User: The target is a signal transduction histidine kinase dimerisation/phosphoacceptor domain-containing protein from a Limisphaerales bacterium: MSKGVMIFPKAMCDVKGKFNGNRPMILTGEQLKLLALKISKFRHDVANDLTVLHTVAEITGRLHPETASRMNVILRNSEKINQTVRLFTFELEQLLGVRGELSEDMGRVKE

The starting design is a 75-residue minibinder: MIEISVYGDGLARIEIDDIVIENRGTPEQARAKVERIRRFIESAGIPDARVVIREDDKPPPVPPSAKRRFRFDAQ

Here is the predicted structure of the unmutated complex.
């Protein structure tokens, strides 16, 4: 006999869109699969745009050396955005259990 | 020198002198992002750029002479 997958008291957002930490949230297997696909698509889309942005900035700074300082700002921030997105999507996937085996009570993340 | 390669496994590799920028996706995604970069190169009037399609090849290792490498891992 097992409990439901999402037994957090009142973890759902209410109708007004305000997050209510006291409402449980229950995801079906299909909903979880769709969410995993959306996370993957988000990561792909960001990575695609960052690749183009980074490339254009690199080329521009080399063609127009007087812009190099400004282009370096863009290059550094594209790298920061990539790291932020990777960390966020990794942690979200870990929380949802879509990257690993079924989680009963994971140590570090659940501690 | 700007060289843009698209490999059959979905890797897009952009080499700008000693800098390597990479992103992996589906082969269709790789071609699409290379097309966006190619259009920028054309609009900027850059004469020393090559786009090479290597769909049946696996990417070679990045040369040790590459001084900066940036990789956007999509999957």

Where does it sit?

Advisor: Mainly along the target's helical stretch from Arg43 to Leu63, and beside a second stretch from Leu75 to Arg86. All structures and outcomes here are model predictions, so experiments might show otherwise. Each trial swaps binder residues in the baseline, the best design so far.

User: Trial 1 is I14W+I19V, in neighboring strands. Ile14 rests on target Thr55, and Ile19 on target Glu58 and Arg62. What happens?

Advisor: The pair underperforms in silico, and no reliable placement emerges. Tryptophan may crowd the interface, or valine may underfill it.

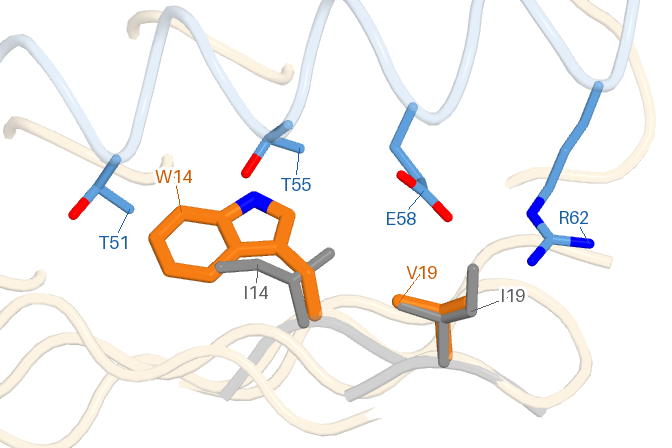
I14W+I19V near target Thr51, Thr55, Glu58 and Arg62, with old side chains gray, new ones orange and target residues blue. These views use one predicted model apiece and draw its polar contacts as dashes; only those that persist from model to model count as bonds in the text.

User: What about R36Q+A74D? Helical Arg36 forms a salt bridge with target Asp49 and touches Val52; loop residue Ala74 grazes target Arg43 and His44.

Advisor: Predicted affinity holds level, so the baseline stays. Gln36 keeps only the Val52 contact, while Asp74 pairs with target Arg43 and Arg86, possibly offsetting the lost bridge.

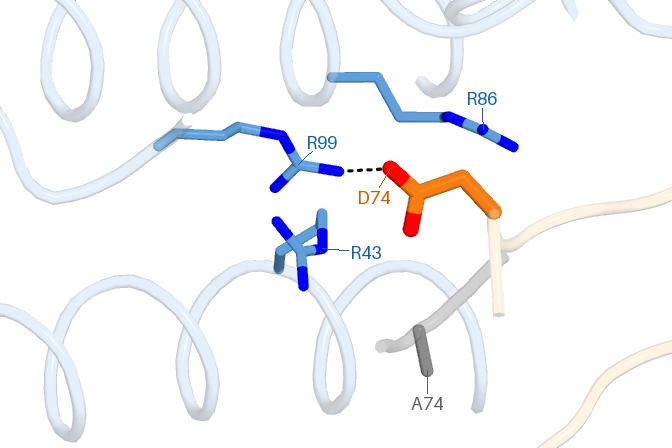
A74D near target Arg43, Arg86 and Arg99, with the old binder overlaid on the new pose.

User: And D18H, where loop residue Asp18 makes a salt bridge with target Arg62?

Advisor: It is predicted to be tolerated, without displacing the baseline. His18 makes no lasting contact, so that bridge seems dispensable, perhaps because binder Asp17 also pairs with Arg62.

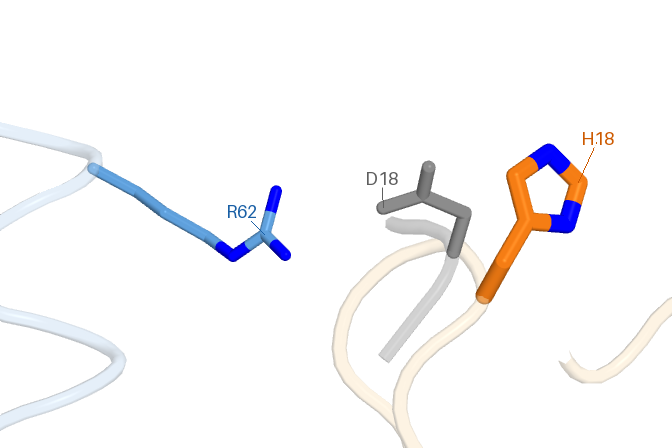
D18H beside target Arg62.

User: Next is I16S+R36N. Strand residue Ile16 lies against target Glu58, Ile59 and Arg62; Arg36 meets target Asp49 and Val52.

Advisor: This design is predicted to bind worse, and its position is uncertain. Lost nonpolar packing and lost charge pairing could both contribute.

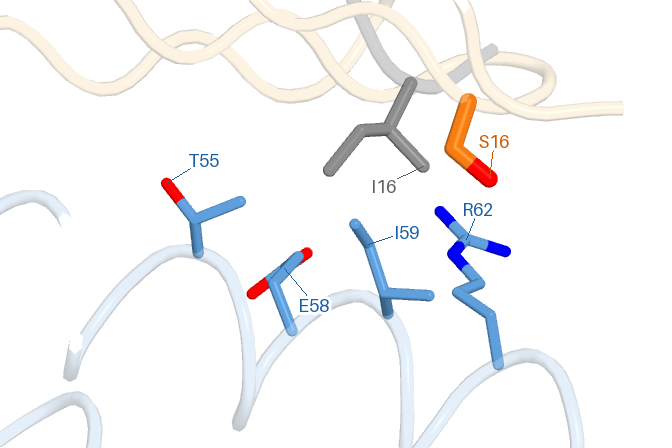
I16S near target Thr55, Glu58, Ile59 and Arg62.

User: How about D18E+R68H? Asp18 pairs with target Arg62, while strand residue Arg68 has no stable partner.

Advisor: Predicted binding is about the same, and neither swap is kept. Neither new residue holds a target contact, again suggesting that Asp18's bridge is optional.

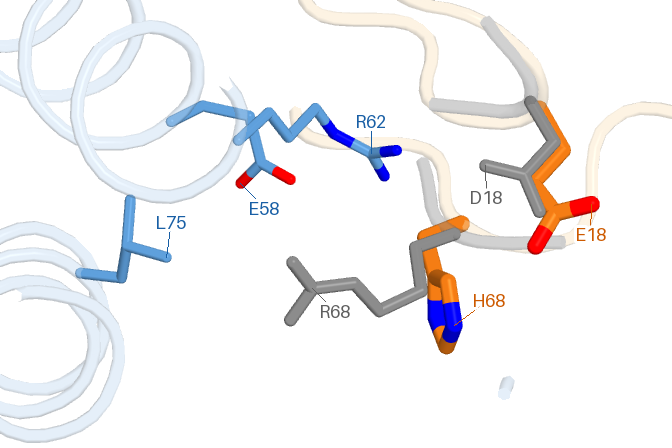
D18E+R68H near target Glu58, Arg62 and Leu75.

User: Trial 6 is F70Y, on a strand where Phe70 touches target His54 and Glu79.

Advisor: The swap is predicted to be tolerated, and the baseline stands. Tyrosine keeps both contacts, so its hydroxyl apparently adds little.

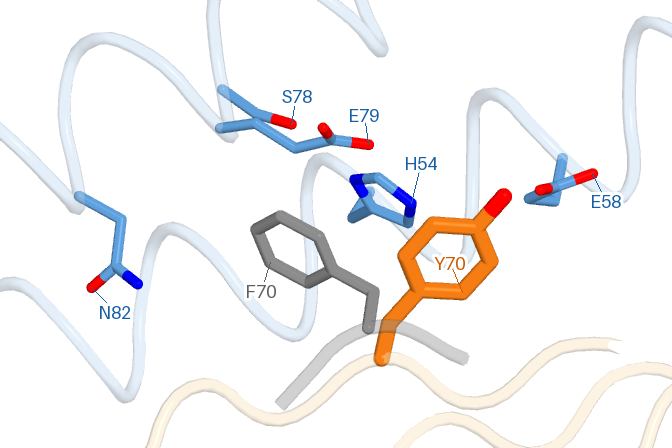
F70Y among target His54, Glu58, Ser78, Glu79 and Asn82.

User: What does G25S do? Gly25, in a loop, only brushes target His44.

Advisor: It outperforms in silico and joins the baseline. Ser25 merely grazes target Asn48, so contacts don't explain the gain. Serine might stiffen the loop.

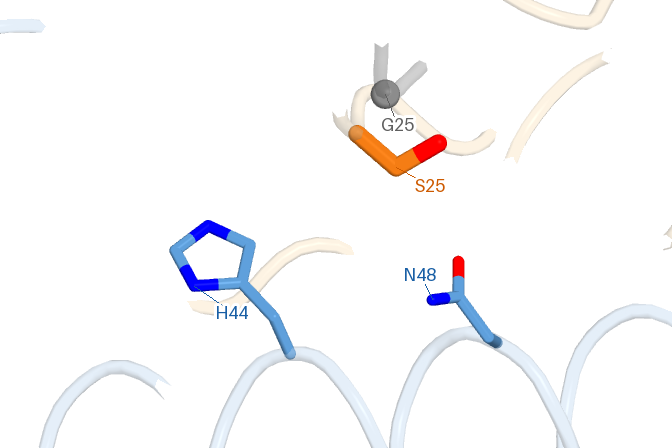
G25S near target His44 and Asn48.

User: Then A44E+R69Y? Helical Ala44 lightly touches target Leu63, and strand residue Arg69 lightly touches target Glu111.

Advisor: Predicted affinity increases, and both swaps carry forward. Glu44 hydrogen-bonds to target His64, while Tyr69 has no persistent contact. The new bond may help, but this trial cannot separate the two swaps.

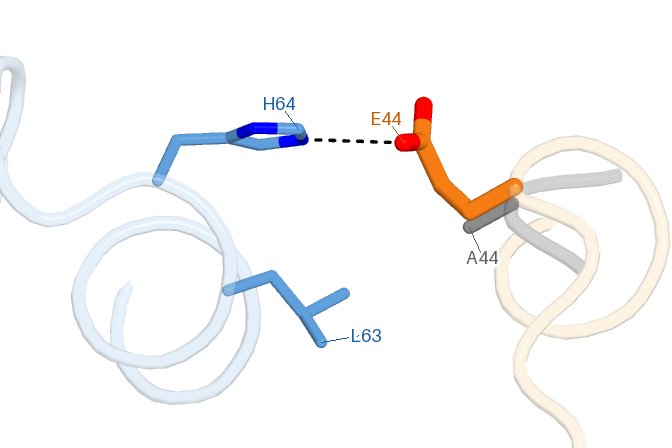
A44E beside target Leu63 and His64.

User: Trial 9 is K33T. Helical Lys33 hydrogen-bonds to target Asn48 and leans on it and Thr51.

Advisor: The swap is predicted to be advantageous and enters the baseline. Thr33 keeps the Thr51 contact, while binder Asn23 gains packing against target Ala47 and a hydrogen bond to Asn48. The shorter side chain may make room for Asn23.

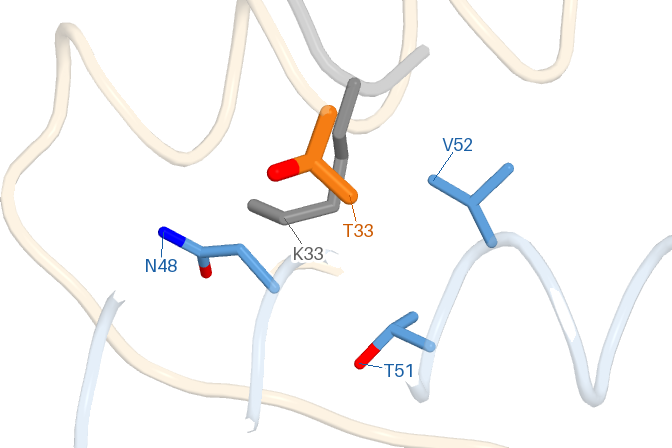
K33T near target Asn48, Thr51 and Val52.

User: What about I21E+I41Y? Strand residue Ile21 touches target His54, and helical Ile41 touches target Ile59.

Advisor: Predicted affinity decreases sharply. Glu21 hydrogen-bonds to target His54 and Thr55 but sits near the like-charged Glu58; Tyr41 still meets Ile59. Repulsion and the cost of burying a charge may outweigh the new bonds, though tyrosine's bulk could also hurt.

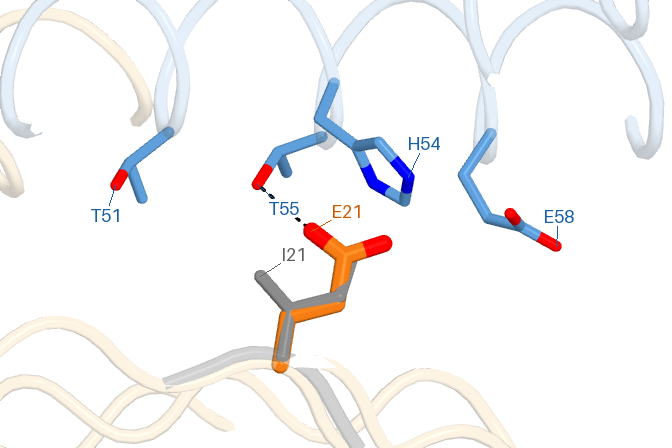
I21E near target Thr51, His54, Thr55 and Glu58.

User: And F40M+A74P? Helical Phe40 covers target Val56 and Ile59, and Ala74's backbone now hydrogen-bonds to target Arg86.

Advisor: The combination is predicted to be damaging. Met40 retains only Val56, and Pro74 rests on target Arg43 and His44. Binder Asp73 takes over the Arg86 bond, but binder Phe72 loses its backbone bond to target Asn82. Reduced packing or a shifted loop could be responsible.

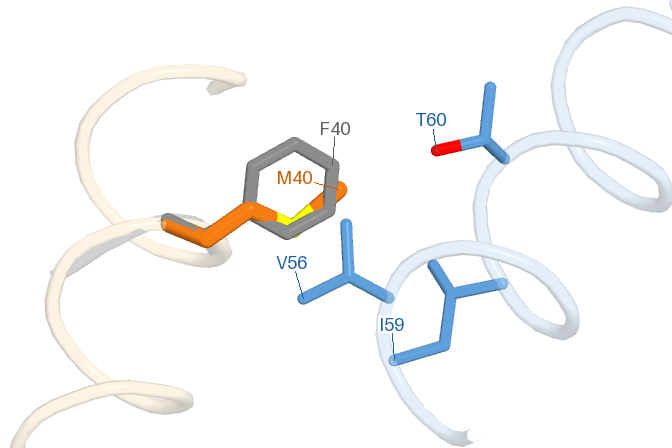
F40M near target Val56, Ile59 and Thr60.

User: Next is I16L+I46V. Ile16 contacts target Glu58, Ile59 and Arg62; loop residue Ile46 contacts target Leu63.

Advisor: Predicted affinity is essentially unchanged, so neither is adopted. Leu16 touches Glu58 and makes a backbone hydrogen bond with Arg62, while Val46 reaches both Ile59 and Leu63. Similar nonpolar side chains seem able to share this patch differently.

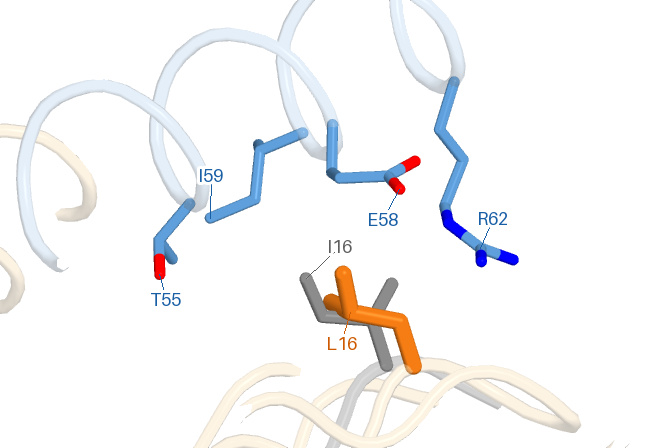
I16L near target Thr55, Glu58, Ile59 and Arg62.

User: How does R36E+Q75H fare? Arg36 meets target Asp49 and Val52, and terminal Gln75 rests on target Arg86.

Advisor: It underperforms in silico. Glu36 keeps Val52 but cannot pair with Asp49, and His75 only skims target Arg99 and Glu104. Either loss may matter.

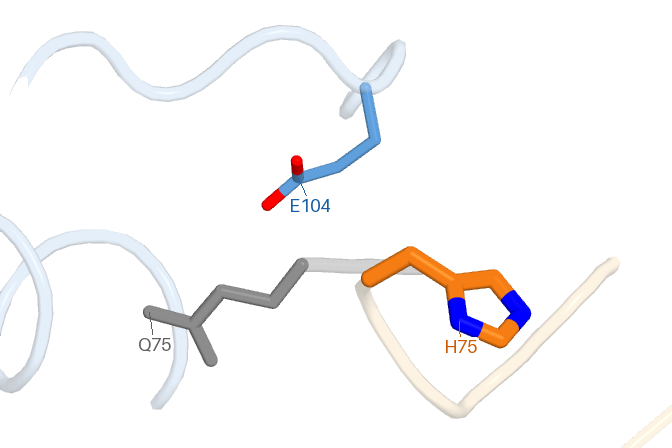
Q75H near target Glu104, with the old binder overlaid on the new pose.

User: What about V34Q? Helical Val34 has no regular target contact.

Advisor: It is predicted to bind worse. Gln34 has none either, so the contacts offer no explanation. The binder's own packing may suffer.

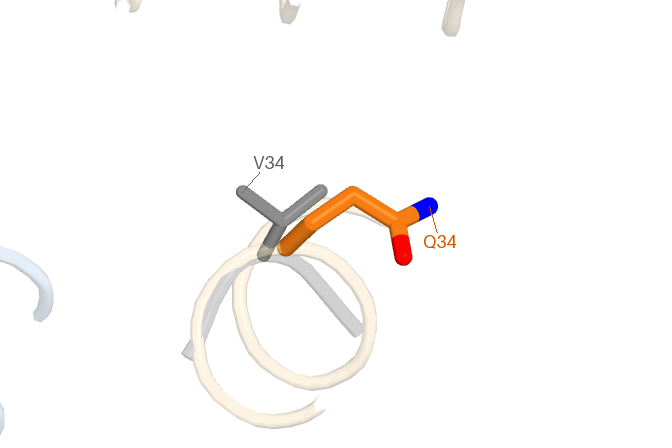
V34Q, with no target residue close enough to draw.

User: And D9S? Loop residue Asp9 also lacks a regular target contact.

Advisor: This is predicted to be tolerated, and the baseline remains. Ser9 makes no lasting contact either. Binder Ile14 regains a contact with target Thr55, without evident benefit.

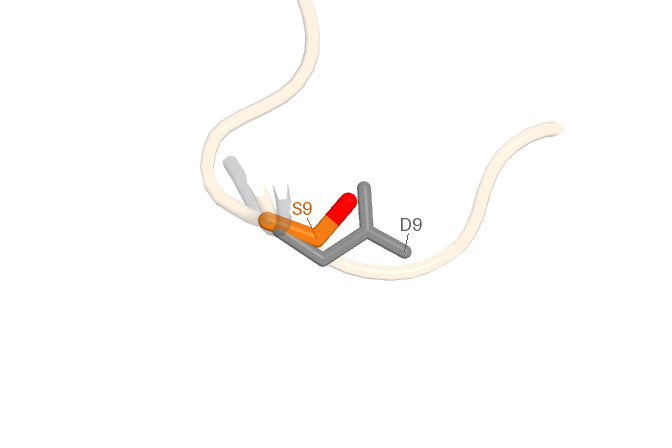
D9S, with no target residue within drawing range.

User: Trial 16 is I16Q, replacing the isoleucine against target Glu58, Ile59 and Arg62.

Advisor: Predicted affinity decreases. Gln16 only grazes Ile59 and Arg62, and binder Phe72 loses its bond to target Asn82, although binder Ile14 and Ile21 gain contacts. With the leucine and serine trials, this suggests position 16 needs a nonpolar side chain.

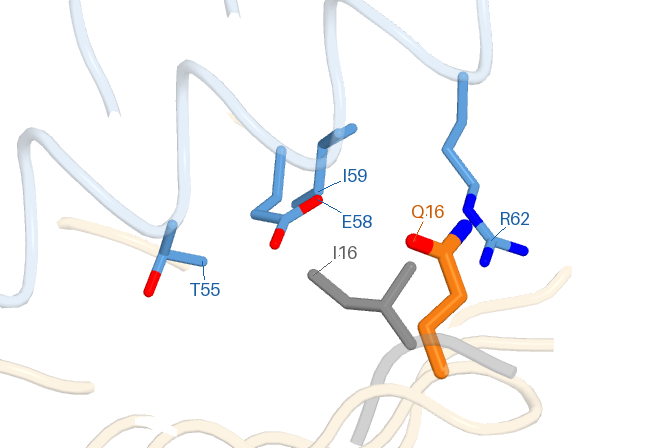
I16Q near target Thr55, Glu58, Ile59 and Arg62.

User: Then F40L+E44K? Phe40 covers target Val56 and Ile59, while Glu44 now only brushes target Leu63 and His64.

Advisor: The pair is predicted to bind far worse. Leu40 scarcely reaches target Val52 and Val56, Lys44 finds no steady partner, and the bond from binder Phe72 to target Asn82 disappears. Thinner packing and the charge reversal may both count.

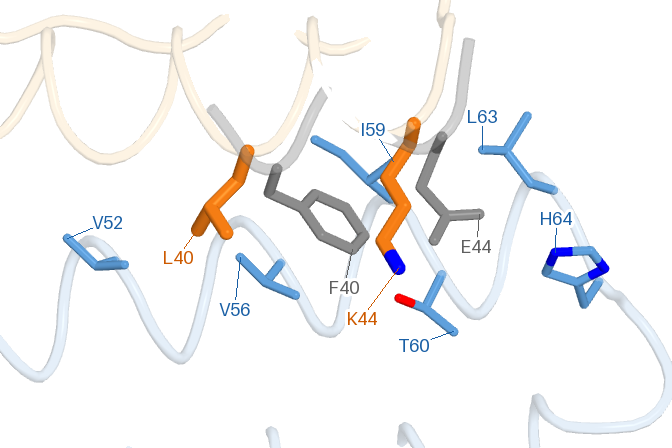
F40L+E44K near target Val52, Val56, Ile59, Thr60, Leu63 and His64.

User: What does F40L do alone, at that same Val56 and Ile59 contact?

Advisor: It underperforms in silico, though less severely, implying that E44K adds harm to the pair. Leu40 again just skims target Val52 and Val56, and binder Phe72's bond to target Asn82 is lost. New contacts from binder Thr33, Ile46 and Arg71 apparently cannot compensate.

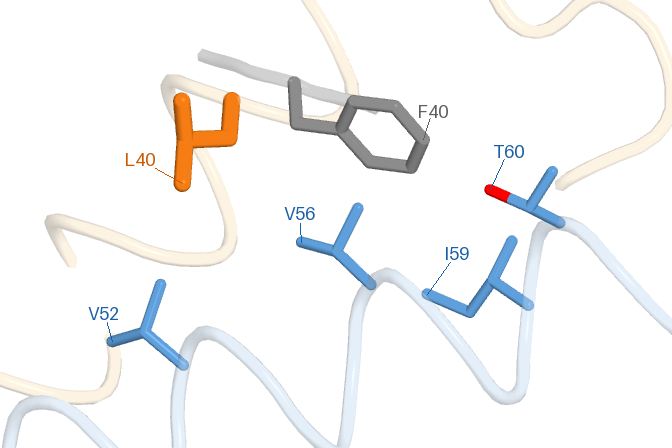
F40L near target Val52, Val56, Ile59 and Thr60.

User: And F40A, removing the ring from target Val56 and Ile59?

Advisor: It is predicted to be damaging. Ala40 hardly touches Val56. Like methionine and leucine, it misses Ile59, suggesting that the ring's breadth matters.

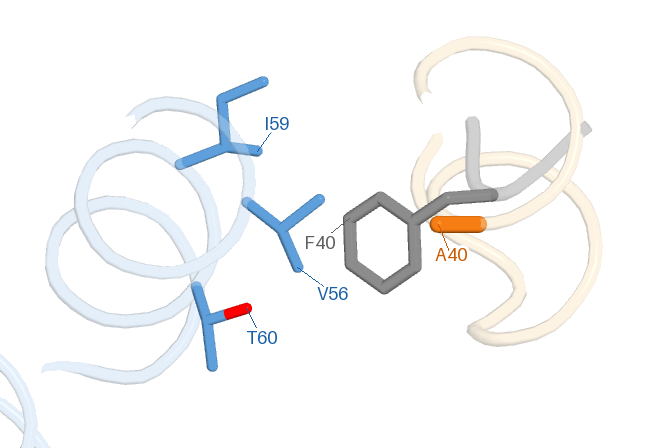
F40A near target Val56, Ile59 and Thr60.

User: Which design is best overall, and what does this target want?

Advisor: The best carries G25S+K33T+A44E+R69Y and is predicted to bind far better than the start, with a confidently modelled interface: MIEISVYGDGLARIEIDDIVIENRSTPEQARATVERIRRFIESEGIPDARVVIREDDKPPPVPPSAKRYFRFDAQ

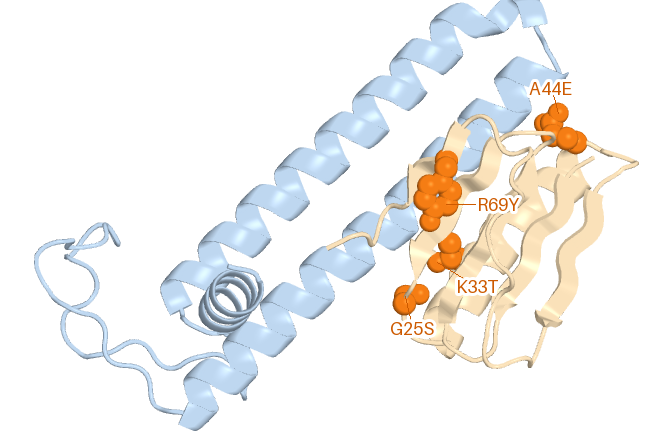
The final complex, with the target pale blue, the binder pale orange and changed side chains as orange spheres.

The predictions favor nonpolar cover for target Val52, Val56, Ile59 and Leu63, especially phenylalanine at binder position 40 and isoleucine, or possibly leucine, at 16. Binder Ile2, Ile37, Ile41 and Ile46 complete that patch. Binder Phe72 lies against target Leu50, Thr51, His54 and Asn82, though no swap tests it directly.

Around these contacts, they favor binder Ser25, a short Thr33 that leaves target Asn48 to binder Asn23, and Glu44 together with Tyr69. Binder Arg36 complements target Asp49, but its contribution is never isolated. Positions 9 and 18 accept the swaps tried, and 70 takes either phenylalanine or tyrosine.

The predictions argue against polar residues at binder position 16, smaller side chains at 40 and glutamine at 34. Less certainly, since these come from paired swaps, they disfavor lysine at 44 and an acid at 21, beside target Glu58.